# Mutating a helical minibinder against an oomycete ADF-H domain

The target was an ADF-H domain-containing protein from Oomycota, and the sequence used may represent one domain of it. Its binding site combined helical surfaces with neighbouring loops and part of a strand.

Target sequence: MAEPHLKTAGVPKYIRPQEDVPTNAIAPTAEVAAAFKQLKMRRAHRFVLFKIDGAAINVDAAGPPTASFADFMHALPDSDCRYAVYDHEFLTADGRKSSKLFFVTWYFKMAYTHAKSTIRAVCDGALDVNANSKSEIEQAMGVSAGGNASDSDSDFDD

The starting binder had 66 residues, forming two helices joined by a loop: SERRRRIRIAIEQAEEALEMNQRGLRFLRNAEEASALSPETREARIRDTKEEIEEIERYIERLRAA

Predicted complex (target, then binder):
Amino acid sequence: MAEPHLKTAGVPKYIRPQEDVPTNAIAPTAEVAAAFKQLKMRRAHRFVLFKIDGAAINVDAAGPPTASFADFMHALPDSDCRYAVYDHEFLTADGRKSSKLFFVTWYFKMAYTHAKSTIRAVCDGALDVNANSKSEIEQAMGVSAGGNASDSDSDFDD
Amino acid sequence: SERRRRIRIAIEQAEEALEMNQRGLRFLRNAEEASALSPETREARIRDTKEEIEEIERYIERLRAA
């Protein structure tokens, strides 16, 4: 029996959803979990971007462990949505390295709002940041304004 | 009920998205704050954000009437 050719746009074609109750068919791939684990457990990436592509959340890009905050900000697209994880490193008062892990929701289309819980289940232990502008990210992470074109570090890293 | 709970959650998620899009629109309308974007990109994002706000508002209205 031939399966009908399904062209998914992030919405199931064979399930008749309740008219007034949303269903979420968009789920992260195994590569998303793997990339997050590499960042969190192995520090193999400074950041990872994820995007919705049809019915899946895929890895879009990953920054090396040497990537700067400015590199992360440059990776965020001007006209599209992303989820991201970013490993924000800082020095404690006694000069030792420490870090905070952030989960960034960059722009807010309905698909990303509906799917957020599925990827948050995979990307656990990160602090939420919701942002429509780079200044909102800077404020949330305690990084000085102008992180793209200037060397800015946060004075509010707690 | 389970249906009413799912509707409440959907409204909360939609209201969060609405607030974020409204904040985004305020940012985009300030040409100095949004100066890192090309004029074409800024205009396209304004249009897209307005459309998204309208879609979210209609969605919330439908959920509240349910």

On the binder's first helix, A17 rested on target T113, M20 and N21 engaged target F108, and R23 paired with target E136. On the second, R45 reached into the target loops around D78 and Y107, while E52, I56 and Y59 lined target M110.

All structures were computed rather than measured, and each mutation's effect was inferred from the predicted interface. Every step was compared with the best design so far, called the reference.

## Step 1: R23→H + E55→Y

R23→H + E55→Y was predicted to strengthen binding greatly, and the variant became the reference. Binder H23 replaced the salt bridge to target E136 with a hydrogen bond. On the second helix, where E55 had lacked a lasting partner, tyrosine packed against target M110, a plausible match of aromatic ring and nonpolar side chain. Binder Q13 also gained packing and a hydrogen bond with target H114, while binder M20 left target N130. Neither mutation could be credited alone.

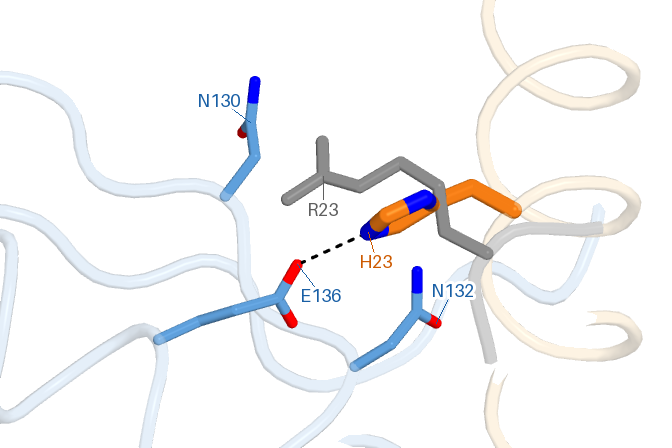
R23→H beside target N130, N132 and E136, with the old side chain gray, the new one orange and target residues blue. The close-ups each come from a single predicted structure, whose polar contacts are dashed; the text goes by what most predictions agree on, which may be fewer bonds.

## Step 2: M20→F + R58→D

The predicted effect of M20→F + R58→D was strongly negative, and no reliable binding arrangement emerged. Binder M20 had rested on target F108 and hydrogen-bonded through its backbone to target N132, whereas R58 had no regular partner. A rigid ring may have fitted poorly where flexible methionine lay, although the charge reversal could also have contributed.

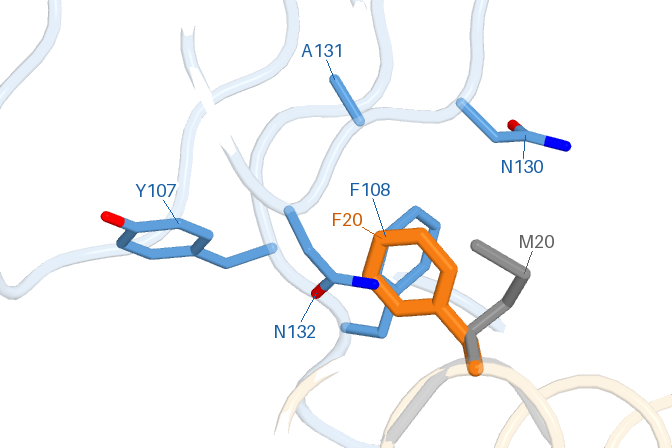
M20→F overlaid on the reference pose, near target F108, N130 and N132.

## Step 3: R45→Y + I56→V

R45→Y + I56→V was predicted to impair binding severely, leaving the binder's placement uncertain. Both mutations altered second-helix contacts: R45 had packed against and hydrogen-bonded to target Y107, and I56 had leaned on target M110. Tyrosine removed a positive charge and valine shortened a nonpolar side chain, and either loss might have mattered.

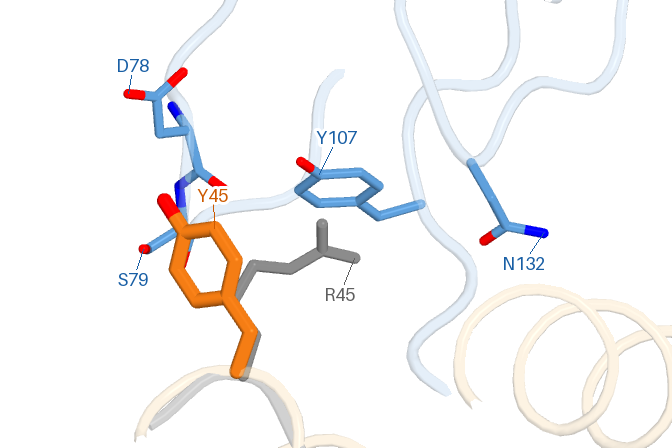
R45→Y overlaid on the reference pose, among target D78, S79, Y107 and N132.

## Step 4: I7→R + E16→T + G24→T

With I7→R + E16→T + G24→T, predicted binding weakened sharply and the complex became ill-defined. Binder I7 had packed against target V21, while E16 and G24 only grazed target N130 and N132, respectively. Possible causes included a charge at a nonpolar contact and two β-branched threonines, which generally suit helices poorly.

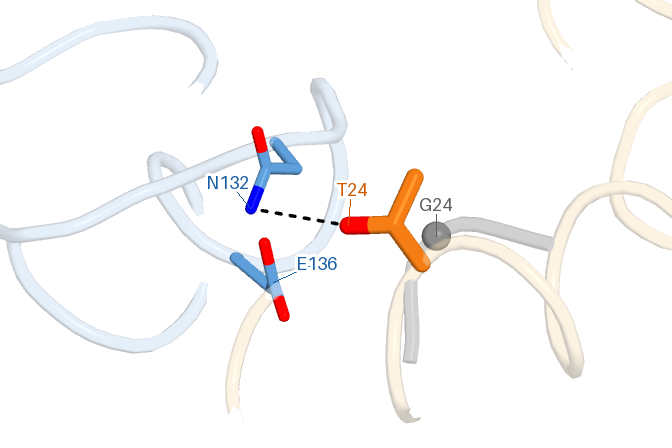
G24→T near target N132 and E136.

## Step 5: A17→K

A17→K had a negative predicted effect. Alanine had sat against target T113, but the binder now adopted a different pose, with lysine against target Y14. The original arrangement probably lacked room for a long, charged side chain.

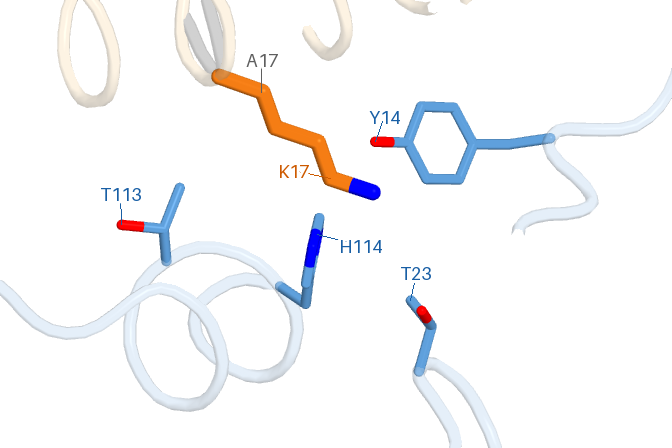
A17→K near target Y14, T113 and H114, with the old binder overlaid on the new pose.

## Step 6: A14→S + E16→Y + E52→A

A14→S + E16→Y + E52→A was predicted to weaken binding greatly, and no dependable pose remained. Binder A14 and E16 had made only marginal contacts. E52, however, had packed against target K109 and hydrogen-bonded to the backbone of target M110. Alanine's side chain cannot make that bond, which offered one explanation among three changes.

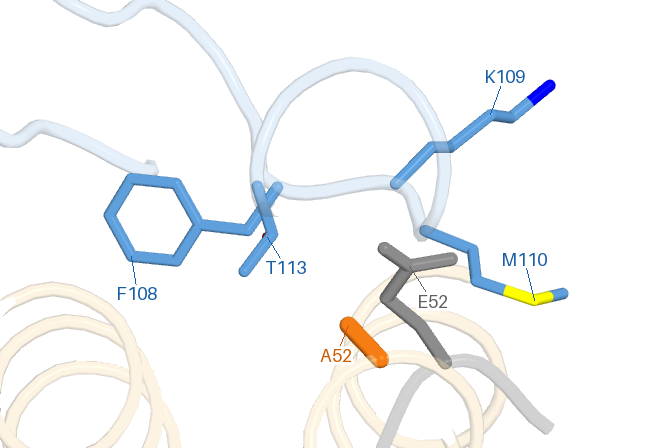
E52→A near target F108, K109, M110 and T113.

## Step 7: R45→K

For R45→K, the predicted effect was strongly negative, and the binder could not be placed reliably. Lysine preserved the positive charge, so charge alone was insufficient. Arginine's flat guanidinium group, with its several hydrogen-bond donors, probably suited the packing and bonding at target Y107 better than a terminal amine.

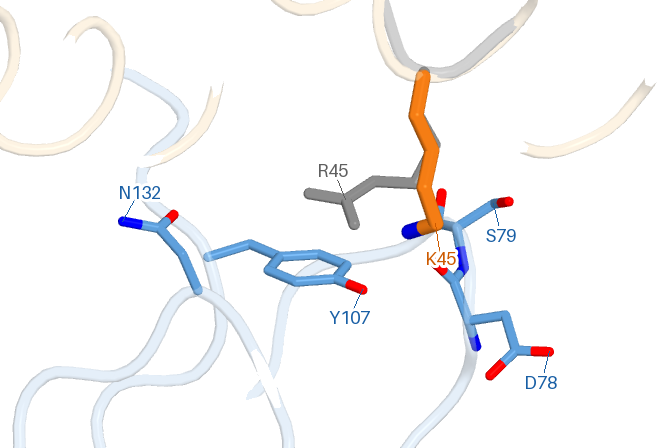
R45→K overlaid on the reference pose, among target D78, S79, Y107 and N132.

## Step 8: A17→V + M20→K

Together, A17→V + M20→K were predicted to impair binding severely and gave no convincing complex. Valine added bulk where alanine had met target T113, and lysine brought charge where methionine had met target F108. Crowding or the cost of burying that charge could have been responsible.

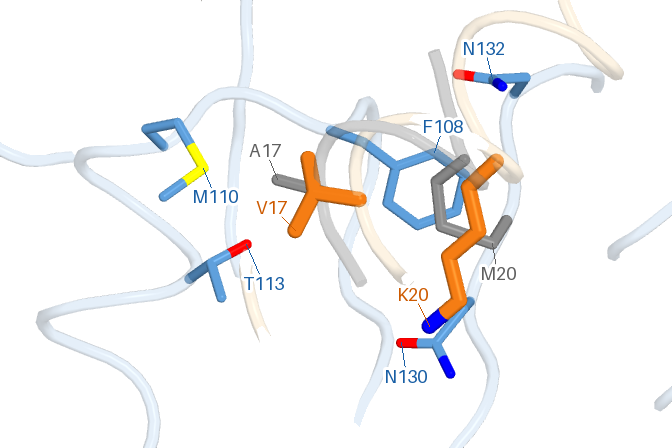
A17→V and M20→K near target F108, T113 and N132.

## Step 9: M20→F + H23→R + G24→L

Predicted binding fell steeply with M20→F + H23→R + G24→L, and the pose was unresolved. Arginine at binder position 23 had already paired with target E136 in the starting design. Suspicion therefore fell on the ring introduced beside target F108 and the leucine replacing a tiny glycine beside target N132.

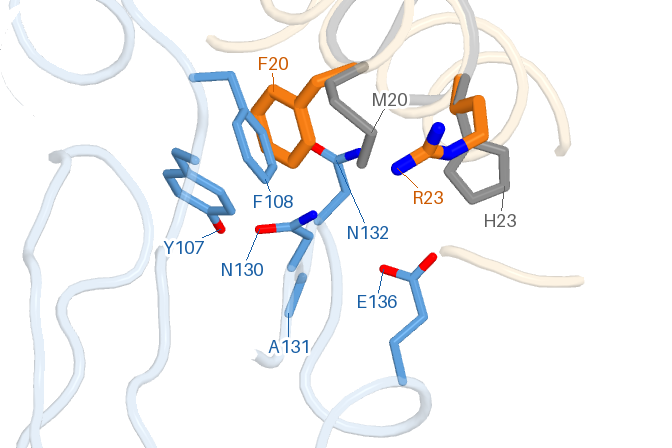
M20→F and H23→R overlaid on the reference pose, near target F108, N132 and E136.

## Step 10: A10→I + F27→M + E52→P

A10→I + F27→M + E52→P had a large negative predicted effect. In a shifted pose, binder I10 brushed target V21, and position 27 moved from target S133 to E136. Binder P52 lay against target M110 and T113 without glutamate's hydrogen bond, and proline may also have distorted the second helix. Binder Q13 and A17 lost their contacts with target H114 and T113.

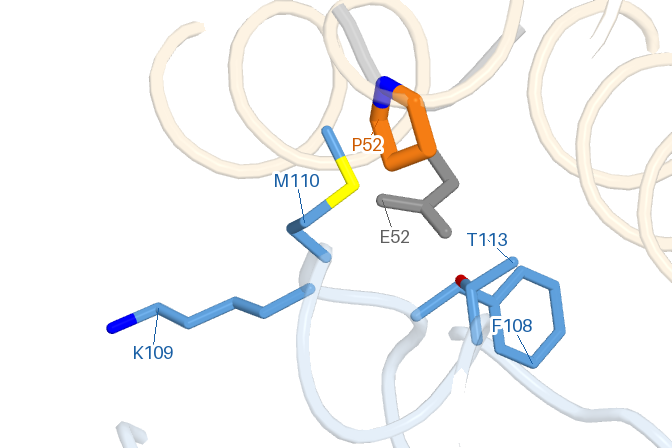
E52→P near target K109, M110 and T113, with the old binder overlaid on the new pose.

## Step 11: R3→A

R3→A was predicted to weaken binding. Near the binder's amino terminus, arginine had hydrogen-bonded to the backbone of target Q18, whereas alanine made no persistent contact. The pose shifted, and a new salt bridge from binder E52 to target R16 apparently did not compensate.

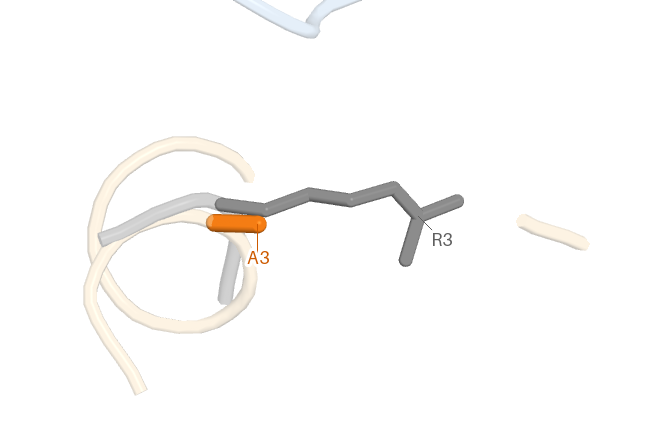
R3→A with the old binder overlaid on the new pose and no target residue close enough to draw.

## Step 12: I7→V + L37→F

The predicted effect of I7→V + L37→F was negative. Valine preserved the packing against target V21, but phenylalanine in the binder's loop lost leucine's contact with target D78. The loop mutation thus seemed the likelier cause, although it was not tested alone.

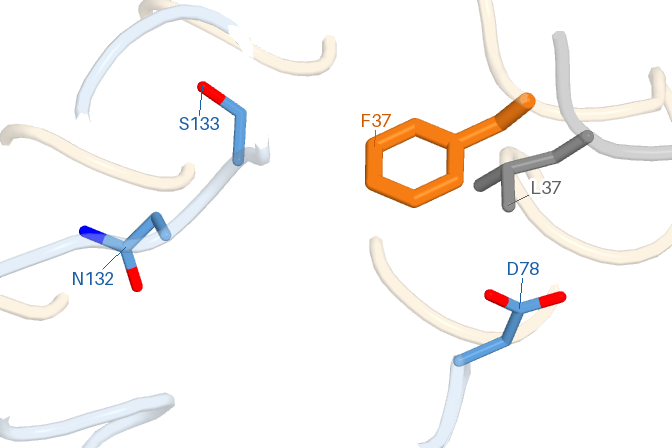
L37→F near target D78, N132 and S133.

## Step 13: E16→W

E16→W was predicted to improve binding and joined the step 1 mutations in a new reference. Glutamate had only skimmed target N130, whereas tryptophan packed against target F108, T113 and N130. Its broad indole ring appeared to cover a surface that the first helix had underused. Binder R6 also regained packing against target V21.

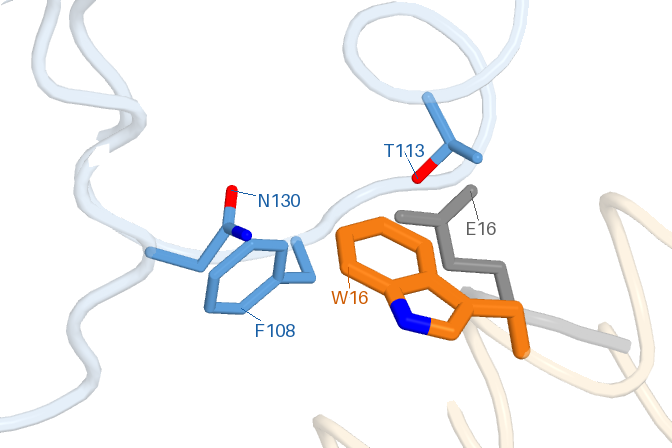
E16→W beside target F108, T113 and N130.

## Step 14: A14→Y + Y55→L

A14→Y + Y55→L was predicted to impair binding. Both positions still met target M110, and the new tyrosine packed against and hydrogen-bonded to target H114. However, the pose shifted: binder Q13 and Y59 lost their hydrogen bonds to that histidine, and Y59 left it for target I15. The new contacts seemed to come at the expense of existing ones.

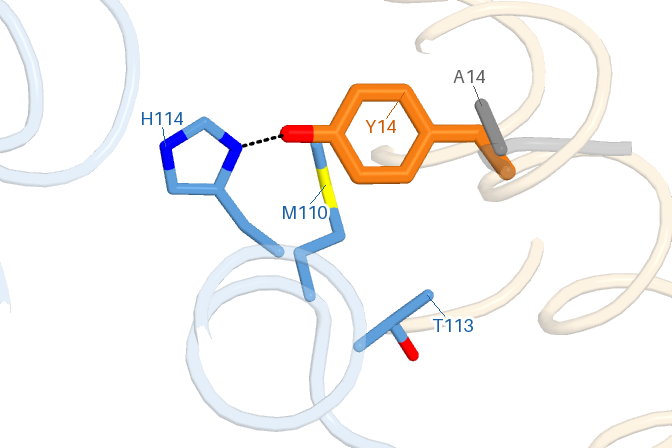
A14→Y beside target M110, T113 and H114.

## Step 15: A14→L

On its own, A14→L was predicted to weaken binding greatly, with no trustworthy pose. Alanine had packed against target M110 in the reference. Leucine is also nonpolar, so size was the likely problem, consistent with the shift seen when tyrosine occupied this position.

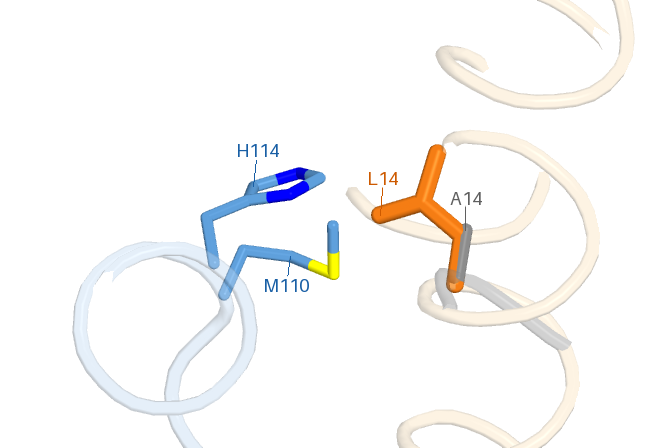
A14→L overlaid on the reference pose, beside target M110 and H114.

## Step 16: Q13→Y + T49→N

For Q13→Y + T49→N, the predicted effect was strongly negative. Glutamine's packing and hydrogen bond with target H114 gave way to glancing tyrosine contacts with target T113, H114 and S117, while binder N49 scarcely reached target Y107. The pose shifted, and binder Y59 also lost its hydrogen bond to H114, suggesting a loosened hold on that target helix.

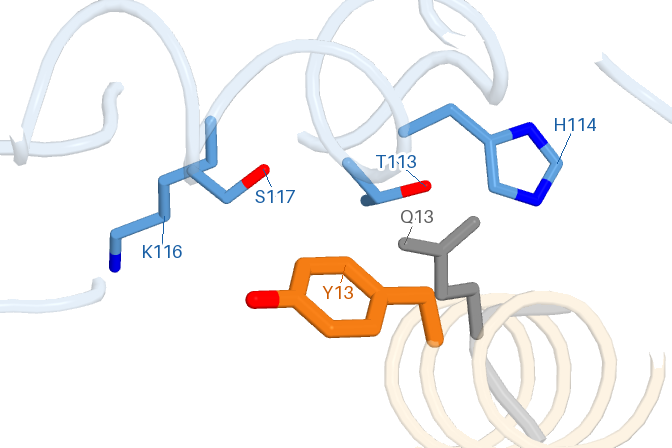
Q13→Y near target T113, H114, K116 and S117.

## Step 17: I7→V + Q13→K

I7→V + Q13→K was predicted to strengthen binding, and both mutations entered the reference. Binder K13 kept the packing against target H114 and hydrogen-bonded to its backbone, a role suited to a flexible chain ending in a donor. In the shifted pose, binder V7 only brushed target V21, and binder Y59 no longer packed against H114. Lysine was the more plausible contributor, but its effect was not isolated.

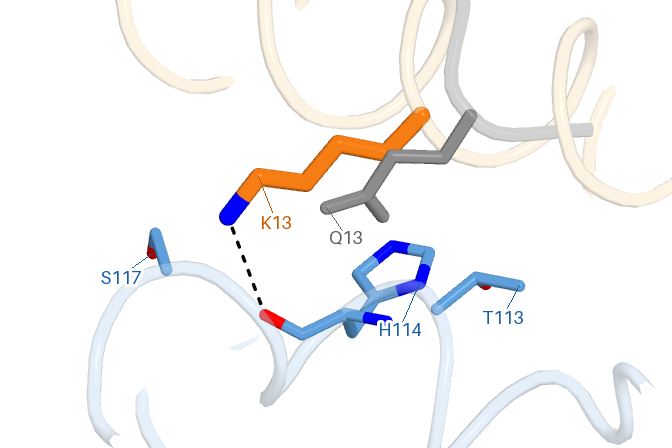
Q13→K near target T113, H114 and S117.

## Step 18: H23→R + R29→E + L63→K

The predicted effect of H23→R + R29→E + L63→K was positive, and all three were retained. Binder R23 restored the salt bridge to target E136, E29 had no stable partner, and K63 lightly touched target D20. As the pose shifted, binder R62 formed a salt bridge with that aspartate. Charge pairing at both ends of the interface may have explained the gain.

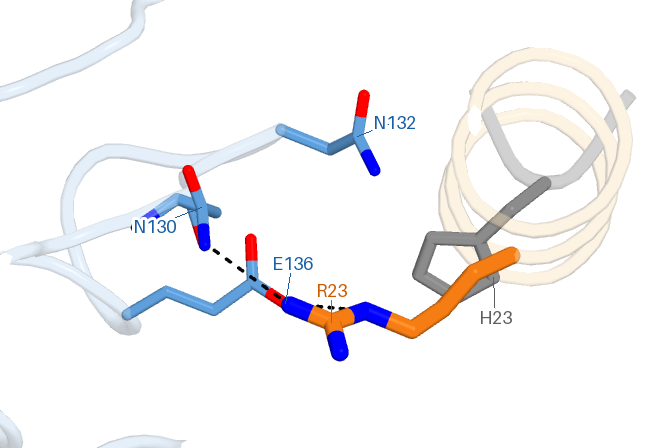
H23→R beside target N130, N132 and E136.

## The resulting design: I7→V + Q13→K + E16→W + R29→E + E55→Y + L63→K

Step 18 gave the best design overall, predicted to bind far better than the start and with a confidently modelled interface. Position 23 had returned to its original arginine.

Final sequence: SERRRRVRIAIEKAEWALEMNQRGLRFLENAEEASALSPETREARIRDTKEEIEYIERYIERKRAA

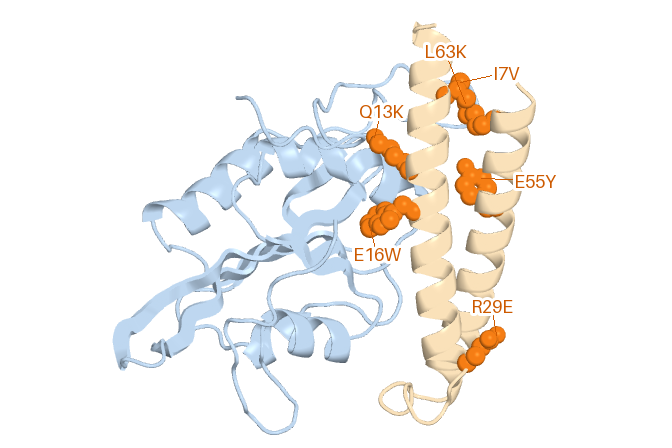
The final complex, with the target pale blue, the binder pale orange and side chains differing from the start shown as orange spheres.

## What this target wanted from a binder

The predictions favored nonpolar and aromatic packing around two target residues. Binder W16 and M20 covered target F108 and nearby N130, while binder A14, Y55, I56 and Y59 surrounded target M110. Among the retained mutations, only E16→W showed its benefit alone.

Around this core, the favored design used well-placed polar groups. Binder K13, N21 and E52 hydrogen-bonded to the target backbone at H114, F108 and M110, respectively, and binder R45 engaged target Y107. Binder R23, E52 and R62 formed salt bridges with target E136, K109 and D20.

The predictions argued against enlarging binder A14 or A17, trimming R3 to alanine, or replacing R45, even with lysine. Less directly, combined mutations cautioned against phenylalanine or lysine at binder position 20, bulk at 24, tyrosine at 13, phenylalanine at 37 and the loss of glutamate at 52.